Editing a minibinder against a Fido domain-containing protein

The site on this Fido domain-containing protein, from unclassified Candidatus Peregrinibacteria, posed a mixed chemical problem. Nonpolar side chains on its helices lay beside charged residues and exposed backbone, so a binder had to cover greasy surface without leaving polar groups buried and unpaired.

Target sequence: MWWWQRGESEVSDYNVTYSKRVYKDAHVMAAYPASSLITDQEFCKALGHIQGEFLAIHPFREGNARTIKLVTNLIAVQTGRLPLAYDSSDEGRNRYIEAAKAAMLKEYDLMIALVKGALNASRPS

Starting 66-residue minibinder: WVERLFELLFRRLKDLTPEQLRLFRRALEKIMPELDDDDPDDPPPSSDAREFFYELRRMIDERMRE

Predicted complex (target, then binder):
Amino acid sequence: MWWWQRGESEVSDYNVTYSKRVYKDAHVMAAYPASSLITDQEFCKALGHIQGEFLAIHPFREGNARTIKLVTNLIAVQTGRLPLAYDSSDEGRNRYIEAAKAAMLKEYDLMIALVKGALNASRPS
Amino acid sequence: WVERLFELLFRRLKDLTPEQLRLFRRALEKIMPELDDDDPDDPPPSSDAREFFYELRRMIDERMRE
């Protein structure tokens, strides 16, 4: 049994909000099977959308960014790519925060650009 | 609720080739030291997220032993 298993101990309003958010995120991920991520353009668009929606859902109290970055690395390797090299500098962190804010408003262009940059940085020059 | 998301991720993990699994494990291992890092700008993950990382590492290690 999963040690993640919990259900009845959470506040009712809180559970309804999380259920709605998780359902929406699962739908987003189901829309991007690995077979649909052949081109880099398709890959970056999908991962920007998935990552932006996960951050907007904010399922954990802390560690959401690290979690979803790892998830995008799983998808990257599954599609035959190297793990993405996200910019860990202060400037990169600020850009990531701005991209997450935009995703709260359903604007994914910034997050898509971040994934593209991380993809380019993962490749030998 | 979170279980549904993780179930989909774990299915993708099972589909990796051995080479892809090694690559993903490297990515995970870079994160693992940061789980206990006391950085004021990047606080440690909450217990929920930390448990996710440890379970994922366990499954990867189990797969690598096959």
């Amino acid at each position: 049994m999963w040690w993640w298993q919990r259900g009845e101990s959470e506040v009712s309003d809180y559970n309804v909000t999380y259920s709605k958010r998780v359902y929406k995120d699962a739908h987003v991920m189901a829309a991007y099977p690995a077979s649909s991520l052949i081109t880099d353009q398709e890959f970056c668009k999908a991962l920007g959308h998935i990552q932006g929606e996960f951050l907007a859902i904010h399922p954990f109290r802390e560690g959401n960014a690290r979690t979803i970055k790892l998830v995008t690395n799983l998808i990257a390797v599954q599609t035959g790519r190297l793990p993405l090299a996200y910019d860990s500098s202060d400037e990169g962190r600020n850009r990531y925060i701005e991209a997450a804010k935009a995703a709260m408003l359903k604007e994914y262009d910034l997050m898509i650009a971040l994934v593209k940059g991380a993809l380019n940085a993962s490749r030998p020059s | 609720w979170v279980e549904r998301l993780f179930e989909l991720l774990f299915r993708r993990l099972k589909d990796l080739t051995p080479e892809q699994l090694r690559l993903f494990r490297r990515a995970l291992e870079k994160i693992m030291p940061e789980l206990d890092d006391d950085d004021p700008d990047d606080p440690p993950p909450s217990s929920d997220a930390r448990e996710f990382f440890y379970e994922l590492r366990r499954m990867i290690d189990e797969r690598m032993r096959e």

All structures and binding changes came from a computer model's assessment of each variant, not from measurement. Each round edited the template, meaning the best design so far, and was compared with it. Residues belong to the binder unless assigned to the target.

Round 1. The edits were Arg4→Tyr, Leu9→Gln, Glu51→Asp and Phe52→Arg. In helix 1, Arg4 had grazed target Ala26 and Leu9 had rested against target Met29, Val71 and Leu74. In helix 3, Phe52 had met target Thr67, while Glu51 had no lasting partner. The set was predicted to weaken binding and was dropped. The variant could not be placed reliably, but a polar amide in Leu9's nonpolar surroundings was a plausible cause.

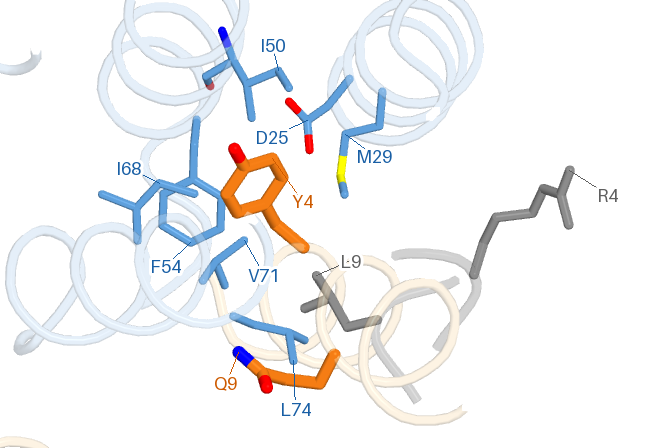
Leu9→Gln and Arg4→Tyr overlaid on the template's pose near target Asp25, Met29, Val71 and Leu74, with old side chains gray, new ones orange and target residues blue. Only one of the repeated predictions is pictured each time, with dashes for its possible hydrogen bonds; the text follows the consensus of the predictions, so the two can differ.

Round 2. Leu8→Glu altered a helix 1 residue that had brushed target Ala26, and Phe52→Leu shrank the side chain on target Thr67. The modelled interface improved, and the variant became the template. Glu8 lay against target Met29, as Arg12 now did, while Leu52 only skimmed the target. Glutamate may have suited a partly exposed position, offering its methylenes to methionine and its charge to water, though neither edit was tested alone.

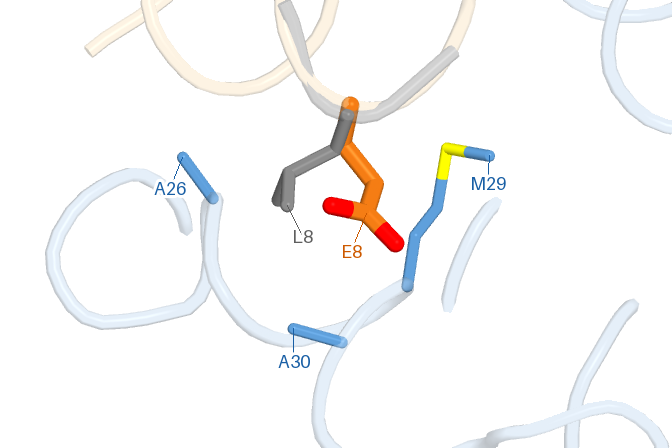
Leu8→Glu with target Ala26, Met29 and Ala30.

Round 3. Arg12→Ile was paired with Asp48→Pro. Arg12, in helix 1, had hydrogen-bonded to target Gln78 and the backbone of target Met29 and Tyr32. Asp48, in helix 3, had contacted target Trp3 and Phe60. The pair was predicted to destabilize the complex and was not kept. Both new residues retained packing but lost their predecessors' hydrogen bonds, a likely cost of side chains unable to form them and of proline's missing backbone NH.

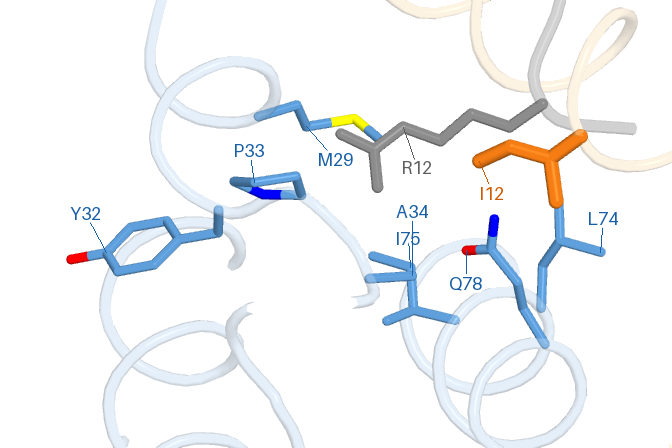
Arg12→Ile with target Met29, Tyr32, Leu74 and Gln78.

Round 4. Ala27→Glu changed a helix 2 residue facing target Asn73 and Pro83, and Asp48→Glu lengthened the acid beside target Trp3 and Phe60. Together they were predicted to strengthen binding, and both were carried forward. Glu27 kept the same neighbours, Glu48 stayed on target Phe60, and Ser46 gained a hydrogen bond to the backbone of target Arg61. The longer side chains may have let the binder settle more favorably.

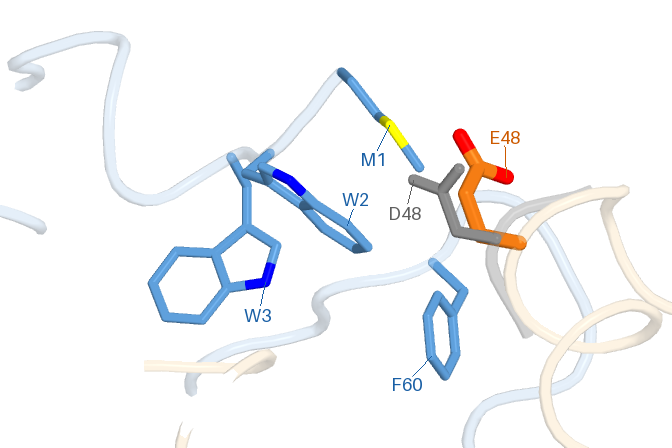
Asp48→Glu with target Trp2, Trp3 and Phe60.

Round 5. This round combined Glu8→Leu, Leu28→Met and Ile31→Phe. Glu8 had touched target Met29, and the two helix 2 residues had leaned on target Leu70. The modelled interface deteriorated sharply, so the template stood. Leu8 shifted to target Ala26 and Phe31 to target Arg66, while Met28 kept its partner. Undoing the earlier glutamate edit or crowding position 31 with a ring could each have contributed.

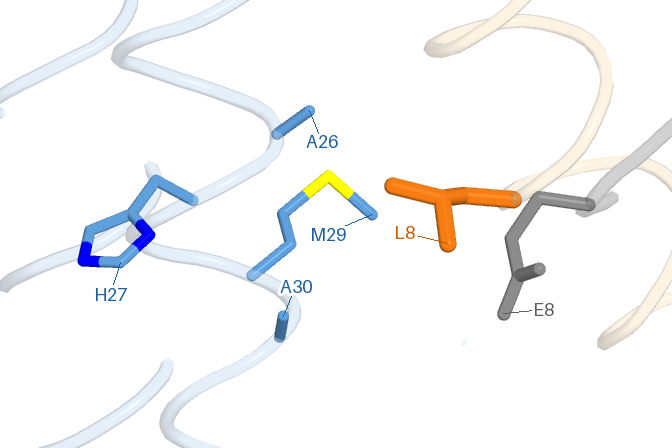
Glu8→Leu with target Ala26, His27 and Met29.

Round 6. Leu13→Ile affected a helix 1 contact with target Leu74, and Phe53→Tyr a helix 3 contact with target Thr67 and Leu70. The edits were predicted to be harmless but brought no clear gain, and were not retained. Packing persisted, and Tyr53 added hydrogen bonding to target Thr67. Bonds lost from Gln20 and Ser46 to the target backbone may have offset it.

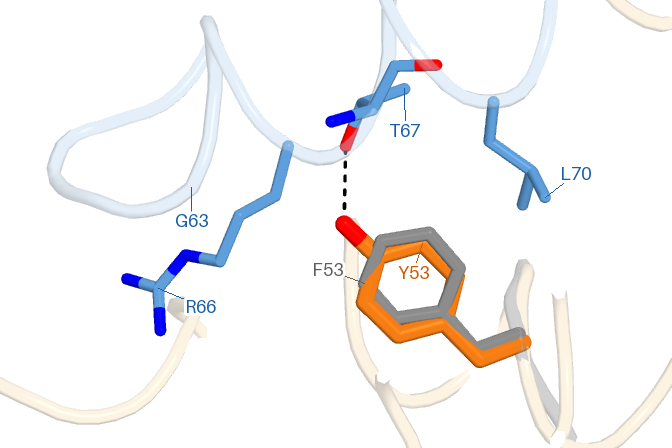
Phe53→Tyr with target Arg66, Thr67 and Leu70, the template overlaid on the variant's pose.

Round 7. The edits were Val2→Phe, Gln20→Trp, Pro43→Gln and Ser46→Tyr. Gln20, in helix 2, had hydrogen-bonded to the backbone of target Val77 and Gln78. Among loop residues, Val2 had touched target Pro59, Pro43 had met target Glu62 and Arg66, and Ser46 had bonded to the backbone of target Arg61 and Glu62. Binding was predicted to weaken greatly, and the set was discarded. No dependable binding arrangement emerged. Bulky rings probably fitted poorly where smaller polar groups had approached the target backbone.

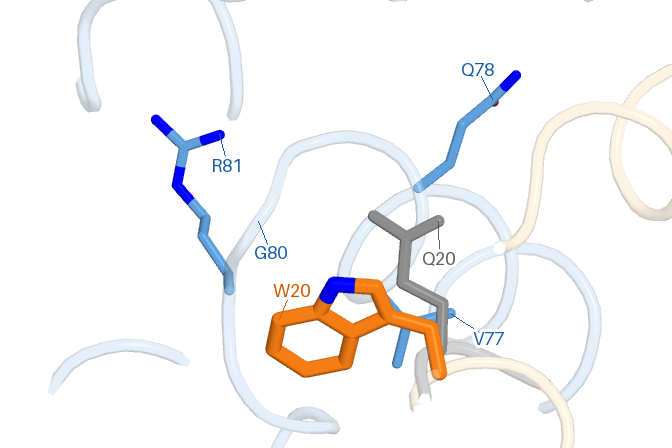
Gln20→Trp overlaid on the template's pose near target Val77, Gln78 and Gly80.

Round 8. Asp15→Glu, Asp39→Tyr, Phe53→Tyr and Glu55→Met were made together. Only Phe53, on target Thr67 and Leu70, had held steady contacts. The combination was predicted to stabilize the complex and became the template. Glu15 reached from helix 1 to hydrogen-bond with target Gln78, loop residue Tyr39 lay against target Arg66, and Tyr53 bonded to target Thr67, while Met55 remained unengaged. Since Tyr53 had brought no net gain in round 6, the added reach at positions 15 and 39 seemed the likelier explanation.

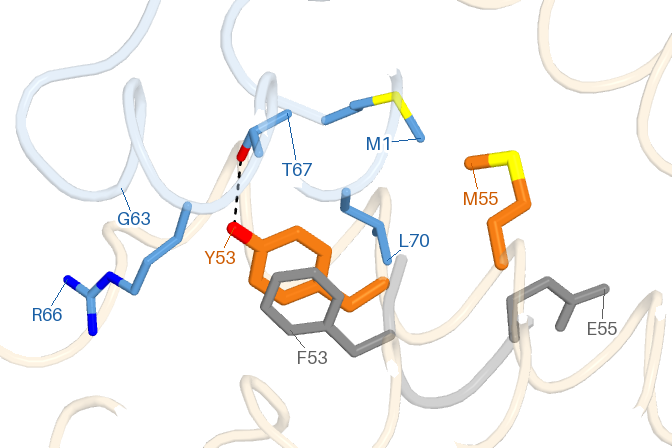
Phe53→Tyr and Glu55→Met with target Met1, Arg66, Thr67 and Leu70.

Round 9. Leu5→Ile and Phe24→Arg replaced a helix 1 residue on target Met29 and Phe54 and a helix 2 ring on target Leu70 and Leu74. They were predicted to be very harmful and were rejected. The model could not settle on a position for the binder. Burying a charge between leucines was the likeliest problem, although branching near the backbone at position 5 may have added to it.

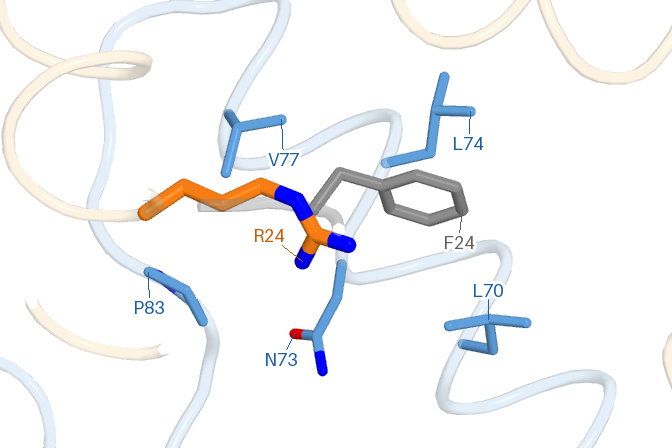
Phe24→Arg overlaid on the template's pose near target Leu70, Asn73 and Leu74.

Round 10. Glu3→Lys accompanied Pro45→Gln. Glu3, in helix 1, had lacked a consistent partner, and loop residue Pro45 had lightly touched target Glu62, Gly63 and Arg66. The modelled interface deteriorated, leaving the template unchanged. Neither new side chain engaged firmly, and Ser46 lost its backbone-to-backbone hydrogen bond with target Glu62. Proline's rigidity may have held the loop in shape for that bond.

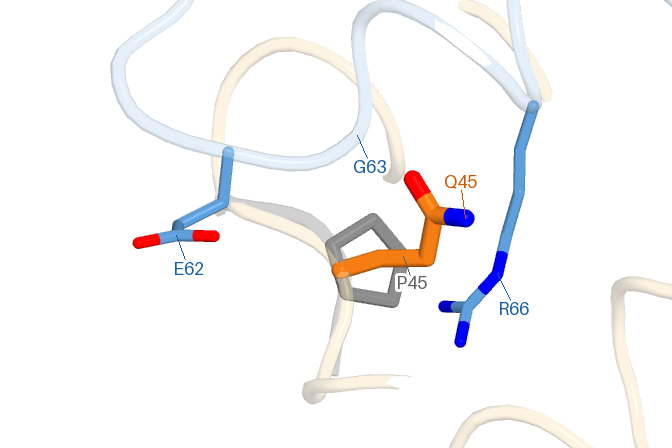
Pro45→Gln with target Glu62, Gly63 and Arg66.

Round 11. Trp1→Met and Arg4→Glu altered the amino-terminal end, where Trp1 had contacted target Asp25, Ala26, Phe54 and Ile57, and Arg4 had met target Ala26. The pair was predicted to be helpful and entered the template. Met1 only grazed the target, Glu4 touched target Tyr23, and Leu9 and Leu16 regained target Met29 and Leu74, respectively. The edited residues' own contacts did not explain the gain, but helix 1 may have reseated.

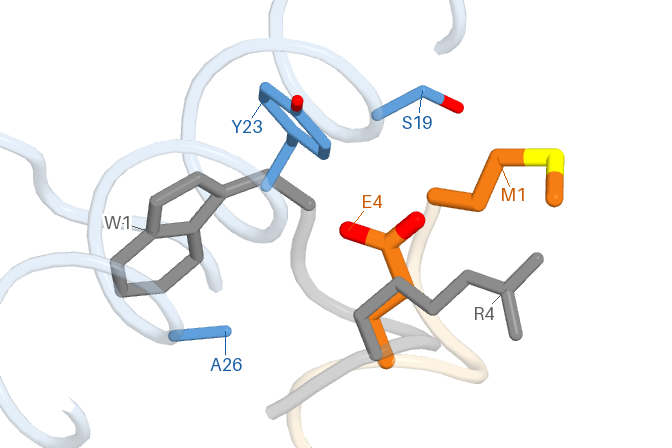
Trp1→Met and Arg4→Glu with target Ser19, Tyr23 and Ala26, the template overlaid on the variant's pose.

Round 12. The edits were Glu8→Arg, beside target Met29, and Pro45→Met, beside target Gly63 and Arg66. They were predicted to weaken binding and were set aside. Arg8 turned to hydrogen-bond with the backbone of target Ala26. Met45 still touched target Arg66, but the backbones of Glu34 and Asp37 lost their bonds to that arginine. This was consistent with preferences for Glu8 and a stiff loop, without separating the two.

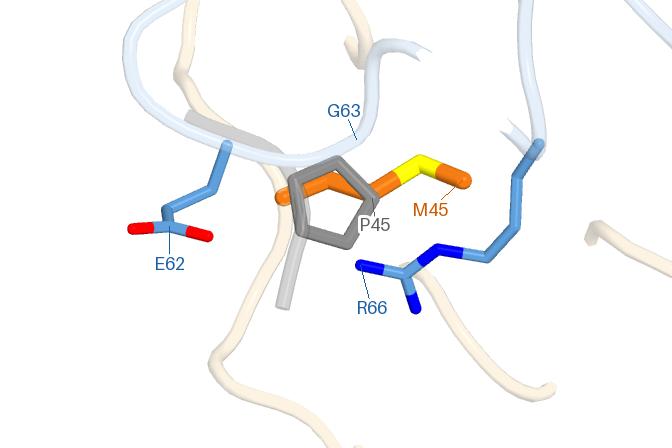
Pro45→Met with target Glu62, Gly63 and Arg66.

Round 13. This round introduced Arg12→Lys, Leu16→Ala, Glu48→Asp and Leu52→Tyr. Arg12 had bridged target Met29, Tyr32 and Gln78, and loop residue Leu16 had covered target Leu74, Val77 and Gln78. Glu48 had formed a salt bridge with target Arg61 and, like Leu52, touched target Phe60. The set was predicted to destabilize the complex severely and was dropped. The binder shifted, Lys12 lacked arginine's bonds to the target backbone, Ala16 scarcely reached the target, and Asp48 lost the salt bridge, while Tyr52 stayed on target Phe60. Preserving charge apparently could not make up for lost reach and hydrogen-bonding geometry.

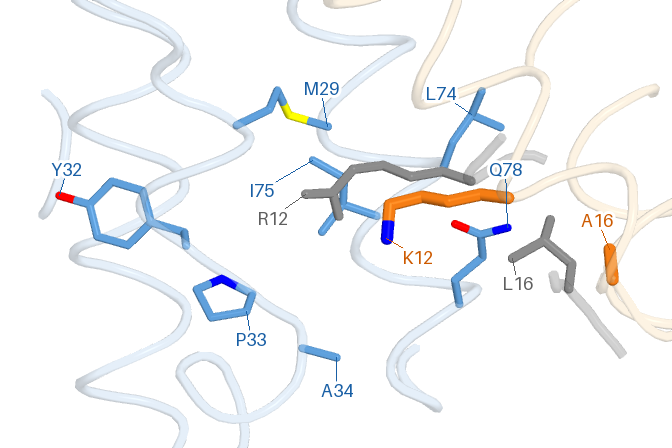
Arg12→Lys and Leu16→Ala with target Met29, Tyr32, Leu74 and Gln78.

Round 14. Leu13→Ile, Ile31→Thr and Asp38→Glu came together. Leu13 had brushed target Leu74, Ile31 had rested on target Leu70, and loop residue Asp38 had no regular partner. The modelled interface improved, and all three edits were adopted. Ile13 sat more firmly on target Leu74, while Glu38 stayed free. Target Arg66 gained hydrogen bonds to the backbones of Thr31 and Tyr39 and a salt bridge with Asp37. A smaller, polar residue at position 31 may have helped the loop close around it.

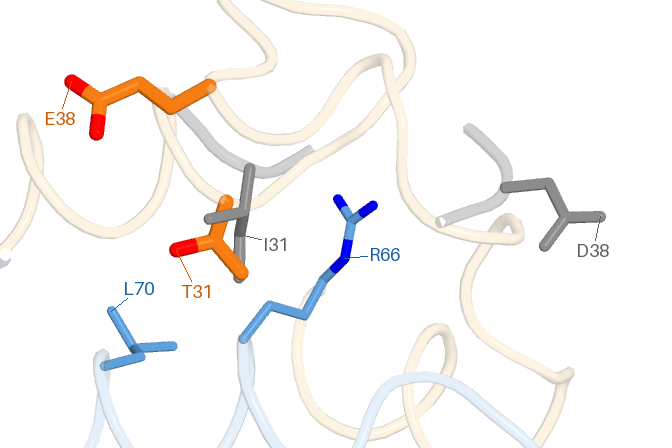
Ile31→Thr and Asp38→Glu with target Arg66 and Leu70.

Round 15. Glu3→Arg and Glu4→Pro changed the start of helix 1, where Glu3 had been unengaged and Glu4 had skimmed target Val22 and Ala26. Predicted binding was essentially unchanged, and the template was kept. Arg3 met target Trp4 and Pro4 met target Tyr23. These peripheral contacts probably mattered little, and proline is often tolerated in a helix's first turn.

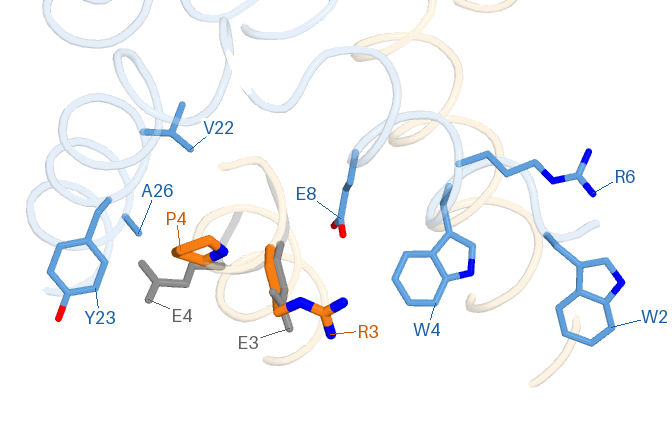
Glu4→Pro and Glu3→Arg with target Trp4, Val22, Tyr23 and Ala26.

Round 16. Glu4→Ala was combined with Ala49→Lys. Glu4 had lightly contacted target Val22 and Ala26, and Ala49, in helix 3, had sat against target Phe60. The edits were predicted to weaken binding markedly and were not kept. Ala4 touched target Tyr23 and Lys49 bonded to the backbone of target Glu62, but Asp37 and Tyr39 lost their polar links to target Arg66. As position 4 had tolerated proline, the likelier cause was a long, positive side chain near that arginine.

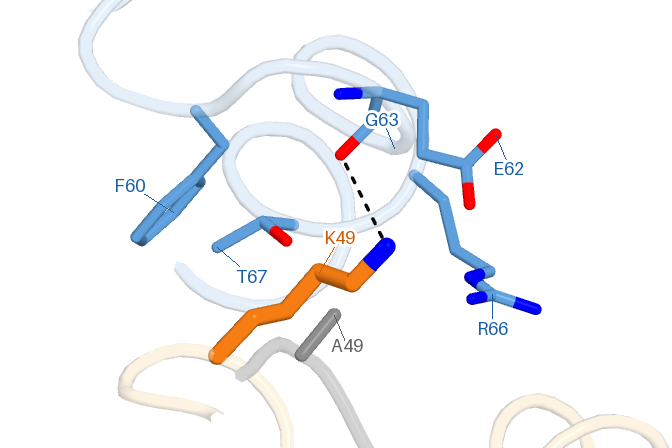
Ala49→Lys with target Phe60, Glu62 and Arg66.

Round 17. The edits were Met1→Trp, Tyr39→Glu and Pro45→Trp. Met1 had grazed target Tyr18, Val22 and Pro59, Tyr39 had engaged target Arg66 and Lys69, and Pro45 had flanked the same arginine. The modelled interface deteriorated greatly, and the template stood. Trp1 made only faint contact and Trp45 remained on target Arg66, but Glu39 disengaged and Thr31 lost its backbone bond to that arginine. Losing the tyrosine ring and the proline may have loosened the loop.

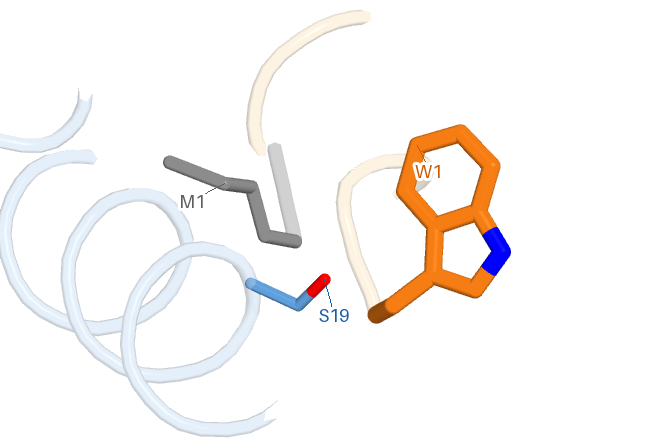
Met1→Trp with target Ser19, the template overlaid on the variant's pose.

The best design came from round 14. It had a confidently modelled interface and was predicted to bind far more strongly than the starting design.

Final sequence: MVEELFEELFRRIKELTPEQLRLFRRELEKTMPELDDEYPDDPPPSSEARELYYMLRRMIDERMRE

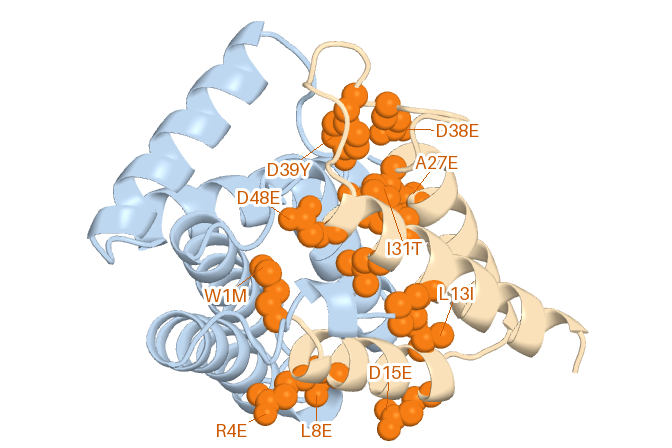
The final complex, with the target pale blue, the binder pale orange and side chains that differ from the start as orange spheres.

Because edits always came in groups, preferences at single positions remained inferences. The predictions favored a nonpolar core of Leu9, Ile13, Leu16, Leu23, Phe24 and Leu28 over target Met29, Leu70, Val71, Leu74 and Val77. Around it, they favored arginine at 12 and glutamine at 20 for bonding to the target backbone, and glutamates at 8, 15, 27 and 48 beside target Met29, Gln78, Asn73 and Phe60, respectively. Target Arg66 was best accommodated by a small polar Thr31, an acidic Asp37, an aromatic Tyr39 and a rigid Pro45. Nearby, compact Ser46 and Ala49 suited the target loop from Phe60 to Glu62, and an aromatic ring at 53 covered target Thr67 and Leu70. The predictions disfavored polar or charged residues in the core, shorter side chains at 12 and 16, bulky replacements at 20, 31, 46 and 49, and loss of Glu8 or Pro45.